The target is the bacterial HicB-like antitoxin of toxin-antitoxin system domain-containing protein.

Target sequence: MKRPERYAYPAVFTTDGSGWEVVFPDLENCFTAAESLEEAILEAEGVLEDCLYFREVQKDLIPPPTPLGRLAAPEGGLVQLVVADMPPVRRAWSRKAVKKTLTIPAWMEEELKKRDDVNVSAILQEALQQKLNLRAPVL

Starting minibinder sequence: SEKEARKAAYEVYKELKEEIKKSGKKITAEEIYEKIRKKEKNIPFAFIQIIIFRLAREVGGLKESPEEIRELLEKLKNQ

In silico complex, binder last:
């Protein structure tokens, strides 16, 4: 089964004067809040990722998004599409590792043997993340 | 109302997020559930599920995998 790499859902942003509330109409129990609109937009991205990942793990229904044009902006608020890019989210929760058999020059192995403070696996992962334009896992 | 419940849930989530970050210790999903109920007894269970999942991802420090969290939450739902 191939899961989508990206989702986009409308979010409704409302304010009561003291802060902002965000609700995703299509996703039951998917909501957040913040003190400012800028923070609320960033929180909306994070909560959407978490709500979608939770549904993926539970194998729950992920309903299609309501078209943005069917939603009316509340007074003093707005409606905006929020995008979730799922591969980084899925990677952050992954604890699976694989073995890679590699060779390095013998002189390099001899230098590594002289010390015990070098984690070759961590160095390789960091280099691959940079080369692949990936972010490090948050966990 | 549902709006009031969402506000309460967010405030509990925010408090727990800071507590867990400050503690630096690993914690179980069941311990988080108990802390949520202690702070606010009337939060709907569905909101608690999302709070736990968000805390697990955002601050780390949970011992369980996502699948283990789901299974635990199902057991707690039936209590």
């Amino acid at each position: 089964m191939k899961r989508p790499e990206r989702y986009a859902y409308p979010a409704v942003f409302t304010t009561d004067g003291s802060g902002w509330e965000v609700v995703f109409p299509d996703l039951e129990n998917c909501f957040t809040a913040a003190e400012s609109l800028e923070e609320a937009i960033l929180e909306a991205e994070g909560v959407l990722e978490d709500c979608l990942y939770f549904r993926e793990v539970q194998k729950d229904l992920i309903p299609p998004p309501t078209p943005l044009g069917r939603l009316a902006a509340p007074e003093g608020g707005l409606v905006q599409l929020v995008v979730a890019d799922m591969p980084p989210v899925r990677r952050a929760w992954s604890r699976k590792a694989v073995k890679k058999t590699l060779t390095i020059p013998a002189w390099m192995e001899e230098e590594l043997k002289k010390r015990d403070d070098v984690n070759v696996s961590a160095i390789l992962q960091e280099a691959l993340q940079q080369k692949l334009n990936l972010r490090a896992p948050v966990l | 109302s549902e709006k009031e419940a969402r506000k309460a849930a967010y405030e509990v989530y925010k408090e727990l997020k800071e507590e867990i970050k400050k503690s630096g210790k690993k914690i179980t999903a069941e311990e988080i559930y108990e802390k949520i109920r202690k702070k606010e007894k009337n939060i709907p269970f569905a909101f608690i599920q999302i709070i736990i999942f968000r805390l697990a991802r955002e601050v780390g420090g949970l011992k369980e995998s996502p699948e283990e969290i789901r299974e635990l939450l199902e057991k707690l739902k039936n209590q």

Every structure and outcome here is a computed prediction, with no experimental check behind it.

## Mutant 1: I50L

For I50L, the model expects binding to rise. In binder helix 3, isoleucine rests against the target's C51 and F54, whereas leucine meets its F31 and V47. The two side chains are equally large and hydrophobic, so the gain probably comes from moving the branch point, which lets the residue settle differently. This mutant becomes the parent.

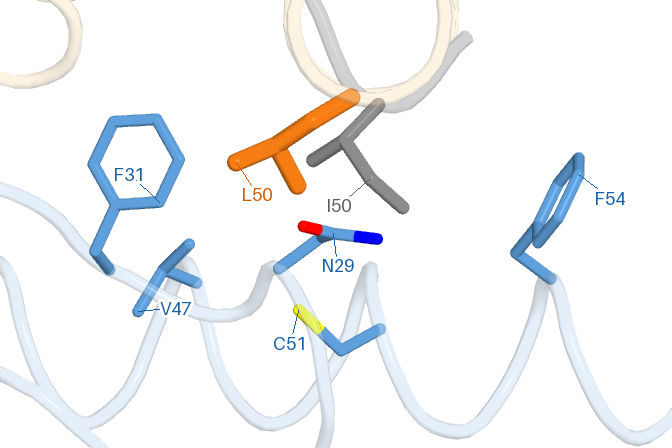
I50L, with the old side chain gray, the new one orange, and target N29, F31, V47, C51 and F54 blue. Here and below, any dashes link polar atoms that lie close in one sampled model; the description keeps to bonds found in a majority of the models.

## Mutant 2: E64W

Following E64W, predicted binding is essentially unaltered. The glutamate, in a binder loop, only grazes target W93, R95 and L139, and tryptophan likewise just brushes W93 and R95. A large ring presumably earns little where it cannot bury itself. The parent stays.

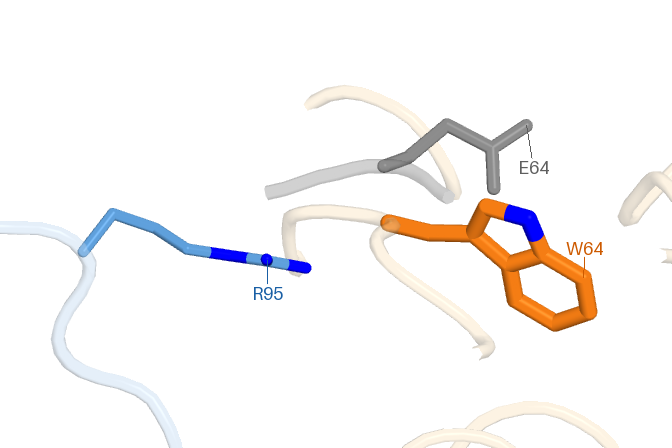
E64W beside target R95.

## Mutant 3: F47I

If F47I is introduced, the computed verdict is a severe impairment. Both side chains reach from helix 3 to target N29 and F31, so the contact partners alone don't explain the drop. My inference is that a flat aromatic ring fits against F31 better than a branched aliphatic group does. Binder R57 also ends up near the like-charged target R135, which may add to the cost. The swap is dropped.

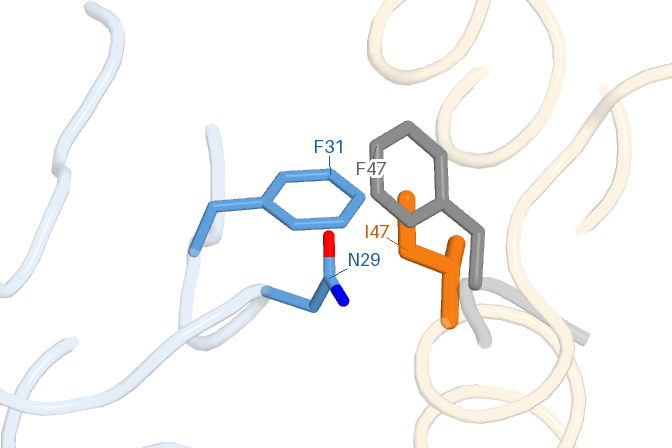
F47I with target N29 and F31.

## Mutant 4: L50V/R54Y/E64D

For L50V/R54Y/E64D, the model expects binding to fall steeply. It cannot place this binder reliably, so we only know what the old residues do. L50 lies against target F31 and V47, while E64 is peripheral. R54 hydrogen-bonds to target T32, forms salt bridges with E43 and D50, and leans on V47. Tyrosine cannot supply those salt bridges, which makes R54Y my main suspect, though the swaps aren't separated. None is kept.

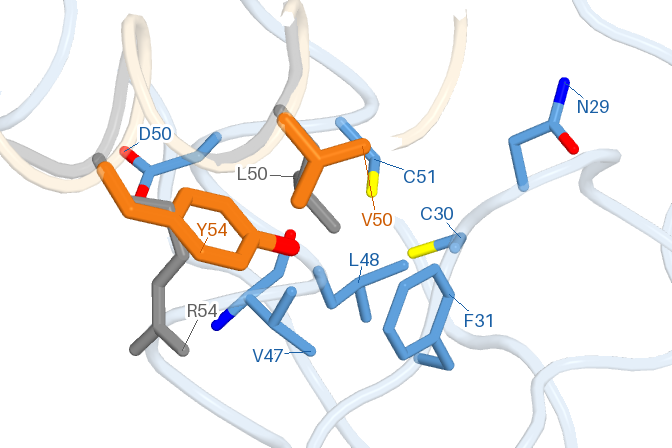
R54Y and L50V laid onto the parent's pose, near target F31, V47, D50 and C51.

## Mutant 5: K3Y

Following K3Y, modelled binding is reduced. K3, early in helix 1, sits just within reach of target E21, and tyrosine makes fuller contact with it. Closer contact need not help: a positive charge probably suits that carboxylate better than a neutral ring. The parent keeps K3.

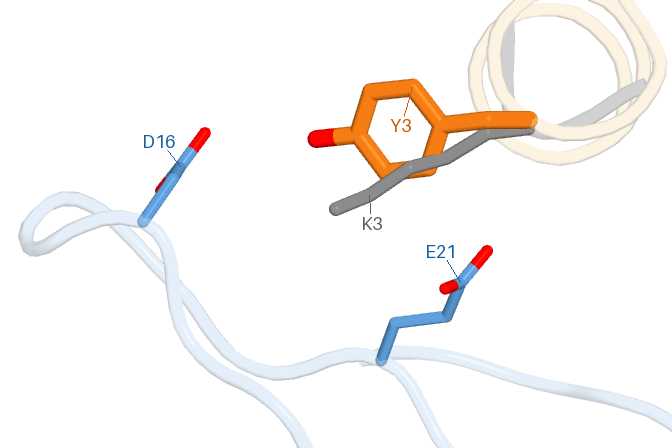
K3Y near target D16 and E21.

## Mutant 6: R57I

With R57I, the prediction is an improvement. In helix 3, arginine forms salt bridges with target E49 and D50, hydrogen-bonds to the G46 backbone, and lies along V89 and W93. Isoleucine trades all that for packing against target D50 and Y53.

Elsewhere, binder R70 and the P66 backbone gain hydrogen bonds to target Q58, binder E58 meets target D50, and binder L50 leaves target V47. These adjustments may together outweigh the lost salt bridges. The parent now carries I50L/R57I.

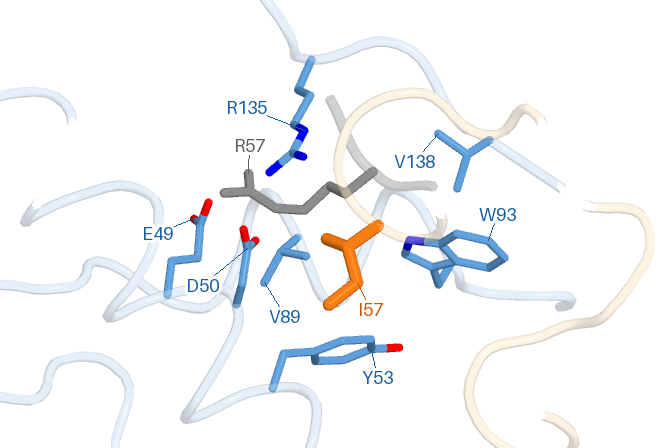
R57I among target E49, D50, Y53, V89 and W93.

## Mutant 7: K26Y/F53L/I57Y

For K26Y/F53L/I57Y, binding is expected to fall. Loop position 26 has no lasting contact with the target either way. In helix 3, F53L keeps target F54 but loses target Y53, while I57Y moves from target D50 and Y53 to V89, A92 and W93. Both swaps thus give up the target's Y53 ring, a plausible cost that can't be assigned to either alone. The parent is unchanged.

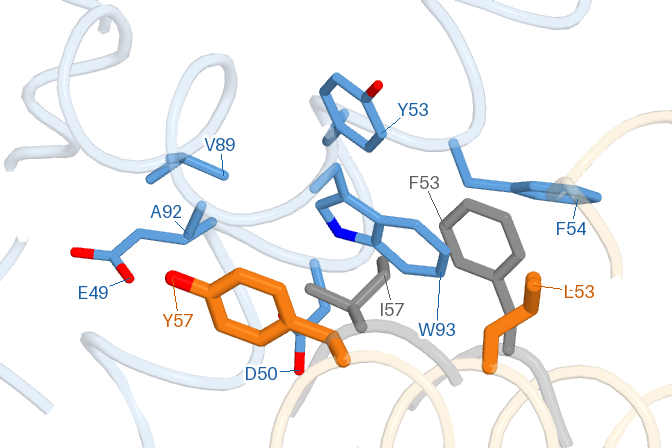
I57Y and F53L with target D50, Y53, F54, V89, A92 and W93.

## Mutant 8: L50I/A56K/I57R

Following L50I/A56K/I57R, predicted binding is enhanced. I50 returns from target F31 to C51 and F54, and R57 recovers its salt bridges to target E49 and D50 and its contact with V89 and W93. Where A56 in helix 3 hardly reaches target W93, lysine lies against it, as a long chain with a positive tip often does on an indole ring.

Binder K14 also gains a salt bridge to target E35, and binder Y10 and Q49 pick up target T32 and F54, respectively. Some contacts go, including the P66 backbone hydrogen bond to target Q58. Two of these swaps undo earlier gains, so a residue's value may depend on its neighbors. This is the new parent.

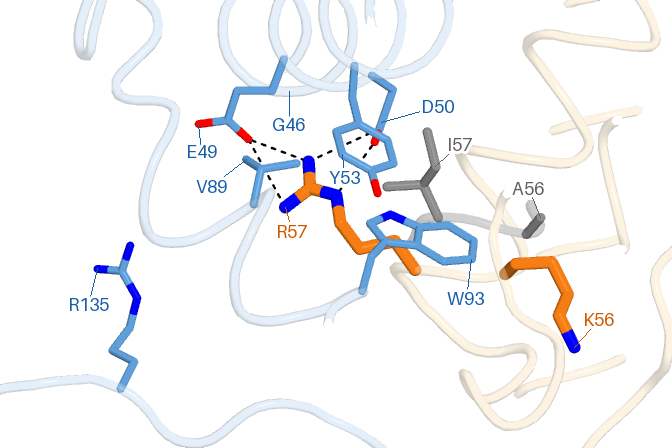
I57R and A56K with target E49, D50, Y53, V89 and W93.

## Mutant 9: R57G

If R57G is introduced, the modelled result is impaired binding. Glycine gives up the salt bridges to target E49 and D50 and the packing on V89, and only skims W93. Binder R54 also loses its hydrogen bond to target T32, and a new backbone hydrogen bond from binder K63 to target R95 apparently doesn't compensate. Glycine may loosen the helix too. R57 stays.

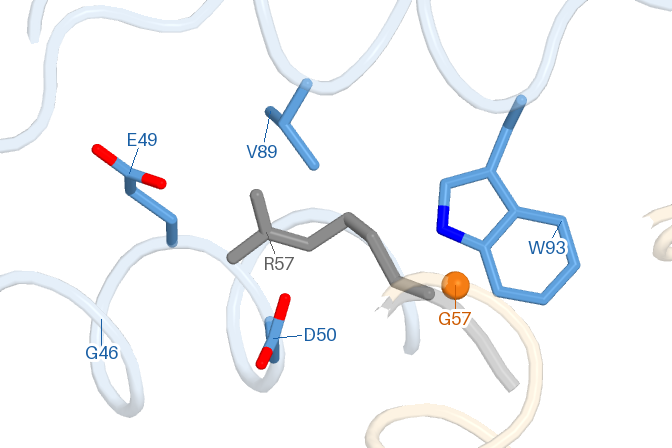
R57G near target E49, D50, V89 and W93.

## Mutant 10: F47Y

For F47Y, the model expects binding to hold. Tyrosine sits against target N29 and F31 just as phenylalanine does. Taken with F47I, this suggests that the ring is what matters and the hydroxyl adds little. The parent keeps F47.

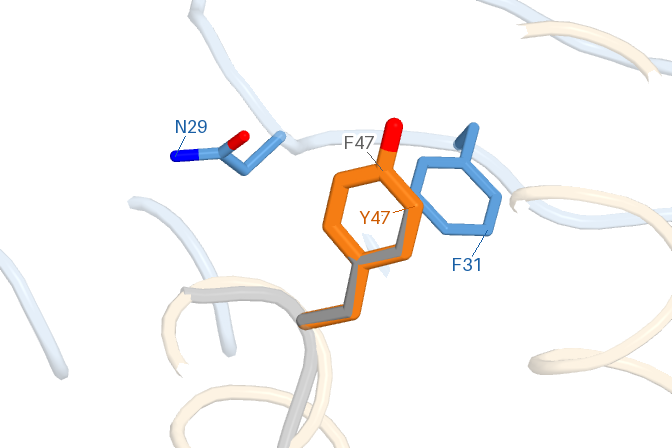
F47Y beside target N29 and F31.

## Mutant 11: K56W

Following K56W, computed binding is sharply reduced. Tryptophan retains lysine's contact with target W93 and adds A92, but binder Y10, F53 and R57 lose target T32, V57 and V89, respectively. The rigid, bulky ring seems to win its local contact by disturbing the wider fit. It is not carried forward.

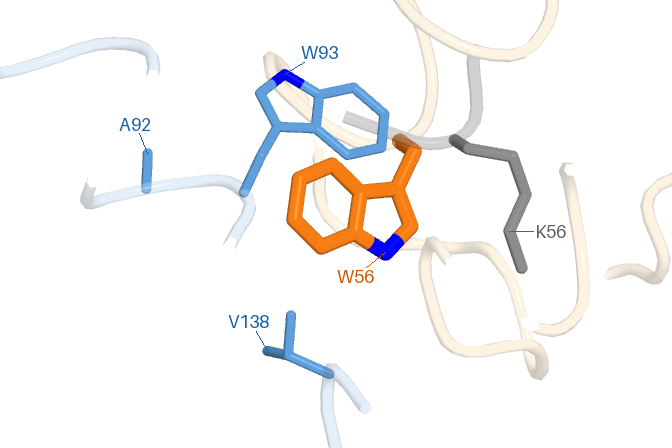
K56W with target A92, W93 and V138.

## Mutant 12: F53Y

With F53Y, the predicted verdict is no real change. The binder's new tyrosine stays among the target's aromatic Y53, F54 and W93, although it no longer contacts target V57. Preserving that aromatic cluster appears to be enough. The parent stands.

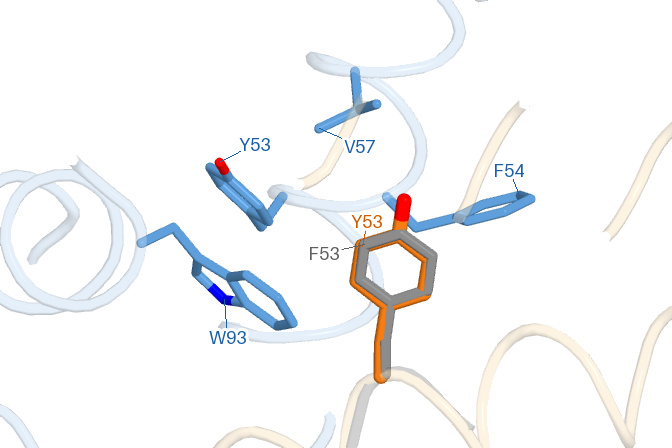
Binder F53Y among target Y53, F54, V57 and W93.

## Mutant 13: R70V

For R70V, binding is expected to stay about level. Arginine in helix 4 lies across target V57 and Q58, while the shorter valine reaches only Q58. Binder F53 also loses target V57. Neither those contacts nor the charge looks essential, but with no gain, the parent keeps R70.

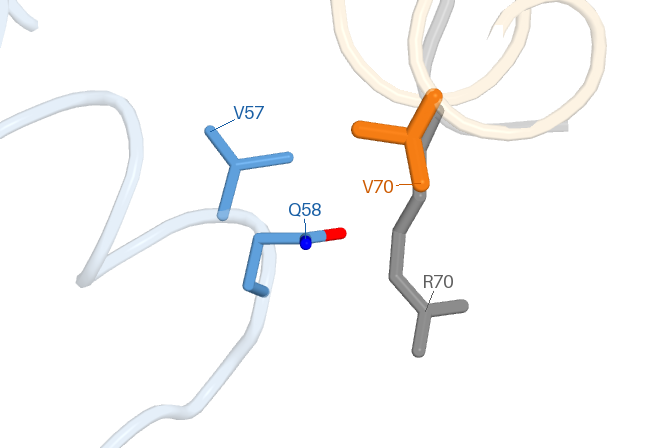
R70V beside target V57 and Q58.

## Mutant 14: R57Y

Following R57Y, modelled binding is greatly reduced. Tyrosine keeps target V89 and W93 and adds A92, but cannot form the salt bridges to E49 and D50. In helix 1, binder Y10 loses target T32 and K14 loses its bridge to target E35. Since neutral isoleucine helps in an earlier parent, charge is unlikely to be the whole story, and the ring's bulk may also unsettle the fit. The swap is discarded.

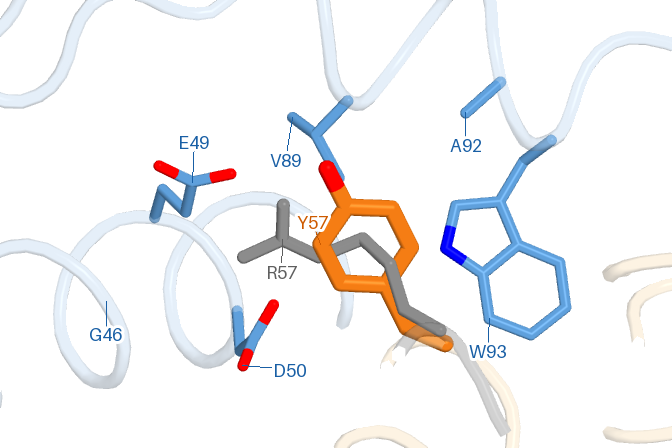
R57Y with target E49, D50, V89, A92 and W93.

## Mutant 15: Q49L/R54Y/R57V

If Q49L/R54Y/R57V is introduced, the forecast is a major impairment. No trustworthy bound arrangement emerges, so the new contacts are unknown. In the parent, Q49 rests on target F54, while R54 and R57 between them pair with target E43, E49 and D50. Removing both arginines from helix 3 probably leaves that acidic patch poorly matched. R54Y is again a suspect, though still in company. The parent remains.

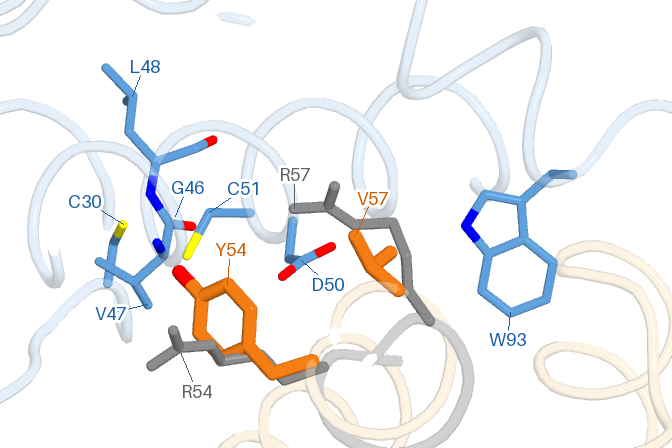
R54Y and R57V laid onto the parent's pose, near target G46, V47, D50 and W93.

## Mutant 16: K26E

For K26E, the model expects much the same binding. The loop lysine touches target L139, and glutamate finds no consistent partner. Tolerance of both a lost contact and a reversed charge suggests that this position contributes little. K26 is retained.

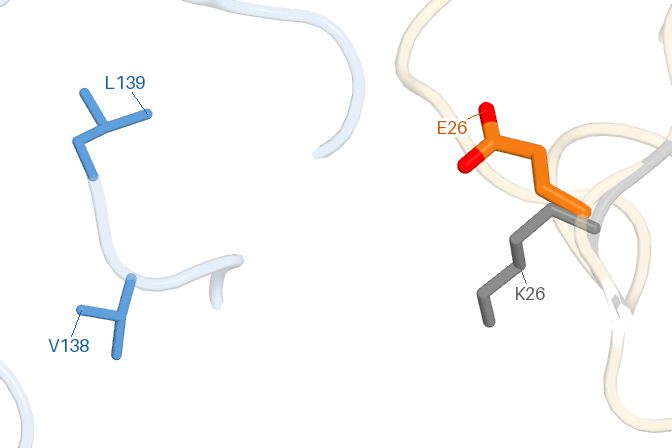
K26E near target V138 and L139.

## Mutant 17: P66F

Following P66F, predicted binding is much weaker. Proline in helix 4 nestles against target Y53, V57 and W93, whereas phenylalanine keeps only W93. The binder shifts, pulling its I50 off target C51 and F54 and bringing its E58 near the similarly negative target E43. The site likely has room for proline's compact ring but not a projecting phenyl group. P66 stays.

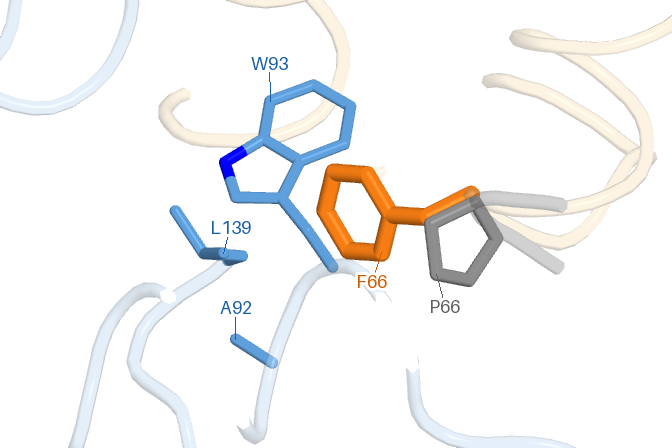
P66F, with the parent laid onto the new pose, near target A92, W93 and L139.

## Mutant 18: L62V

With L62V, the computed outcome is a large impairment. This loop leucine contacts target A92, W93 and V138, and its backbone hydrogen-bonds to R95. Valine merely brushes target L139. The binder moves as well, so its A9 leaves target F31 and its Y10 loses the hydrogen bond to the target's A33 backbone. L62 looks like an anchor that the shorter, beta-branched valine cannot replace, and the parent keeps it.

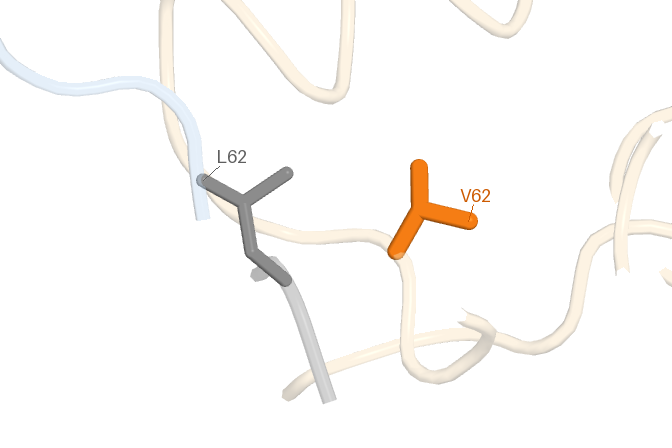
L62V, with the parent laid onto the new pose and no target residue near enough to draw.

## Mutant 19: I50R/R70M/E74R

For I50R/R70M/E74R, the model expects binding to drop heavily. Position 50 leaves target C51 and F54 for F31. In helix 4, M70 gives up packing on target V57 and Q58 and only grazes F54 and Q58, while R74 turns a glancing contact with Q58 into a hydrogen bond. The binder is displaced, and its R6, A9 and Y10 lose target V23, F31 and T32, respectively. A charge at the hydrophobic position 50 is the likeliest cause, though it isn't tested alone. None of the swaps is kept.

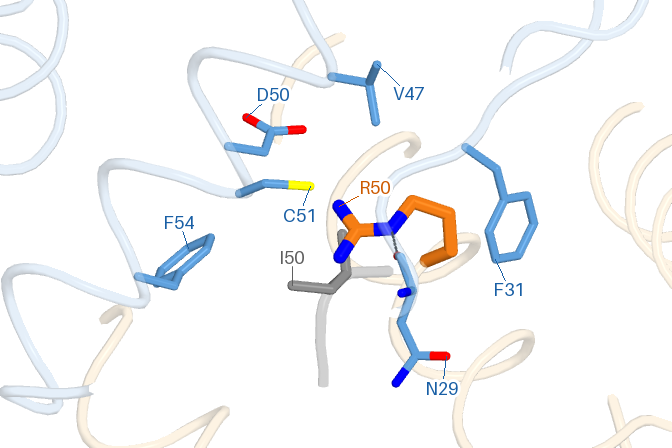
I50R among target F31, V47, D50, C51 and F54.

## What the target wants

The best design is mutant 8: SEKEARKAAYEVYKELKEEIKKSGKKITAEEIYEKIRKKEKNIPFAFIQIIIFRLKREVGGLKESPEEIRELLEKLKNQ

It is predicted to bind far better than the starting design and differs from it only by A56K, so that comparison isolates the lysine's benefit.

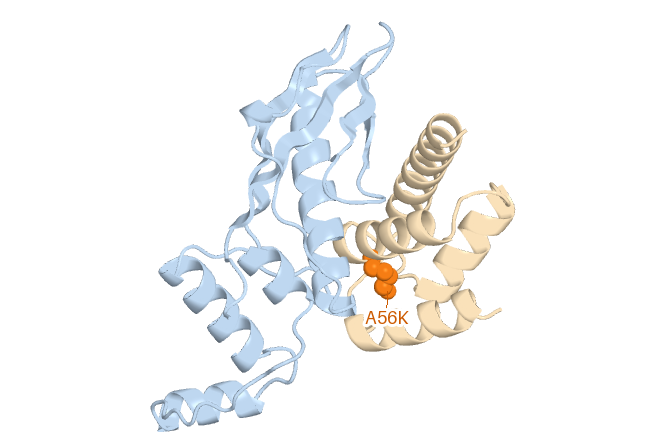
The final complex, with the target pale blue, the binder pale orange and the A56K side chain as orange spheres.

The predictions favor a binder whose helix 3 serves both hydrophobic and acidic parts of the target. That means an aromatic ring at 47 against target F31, isoleucine or leucine at 50, phenylalanine or tyrosine at 53 in the target's aromatic cluster, and lysine at 56 along target W93. Arginines at 54 and 57 pair with target E43, E49 and D50, although the case for R54 rests on combined swaps, and isoleucine does well at 57 alongside L50 and A56.

Beyond that helix, they favor leucine at 62 and compact proline at 66, both against target W93. Binder R6, A9, Y10 and K14 add contacts from helix 1 but are never varied, while positions 26, 64 and 70 tolerate the single swaps tried.

The predictions disfavor bulky aromatics at 56, 57 or 66, glycine at 57, tyrosine at 3, loss of the ring at 47 and a shorter side chain at 62. Less certainly, they also argue against a charge at 50 and tyrosine at 54.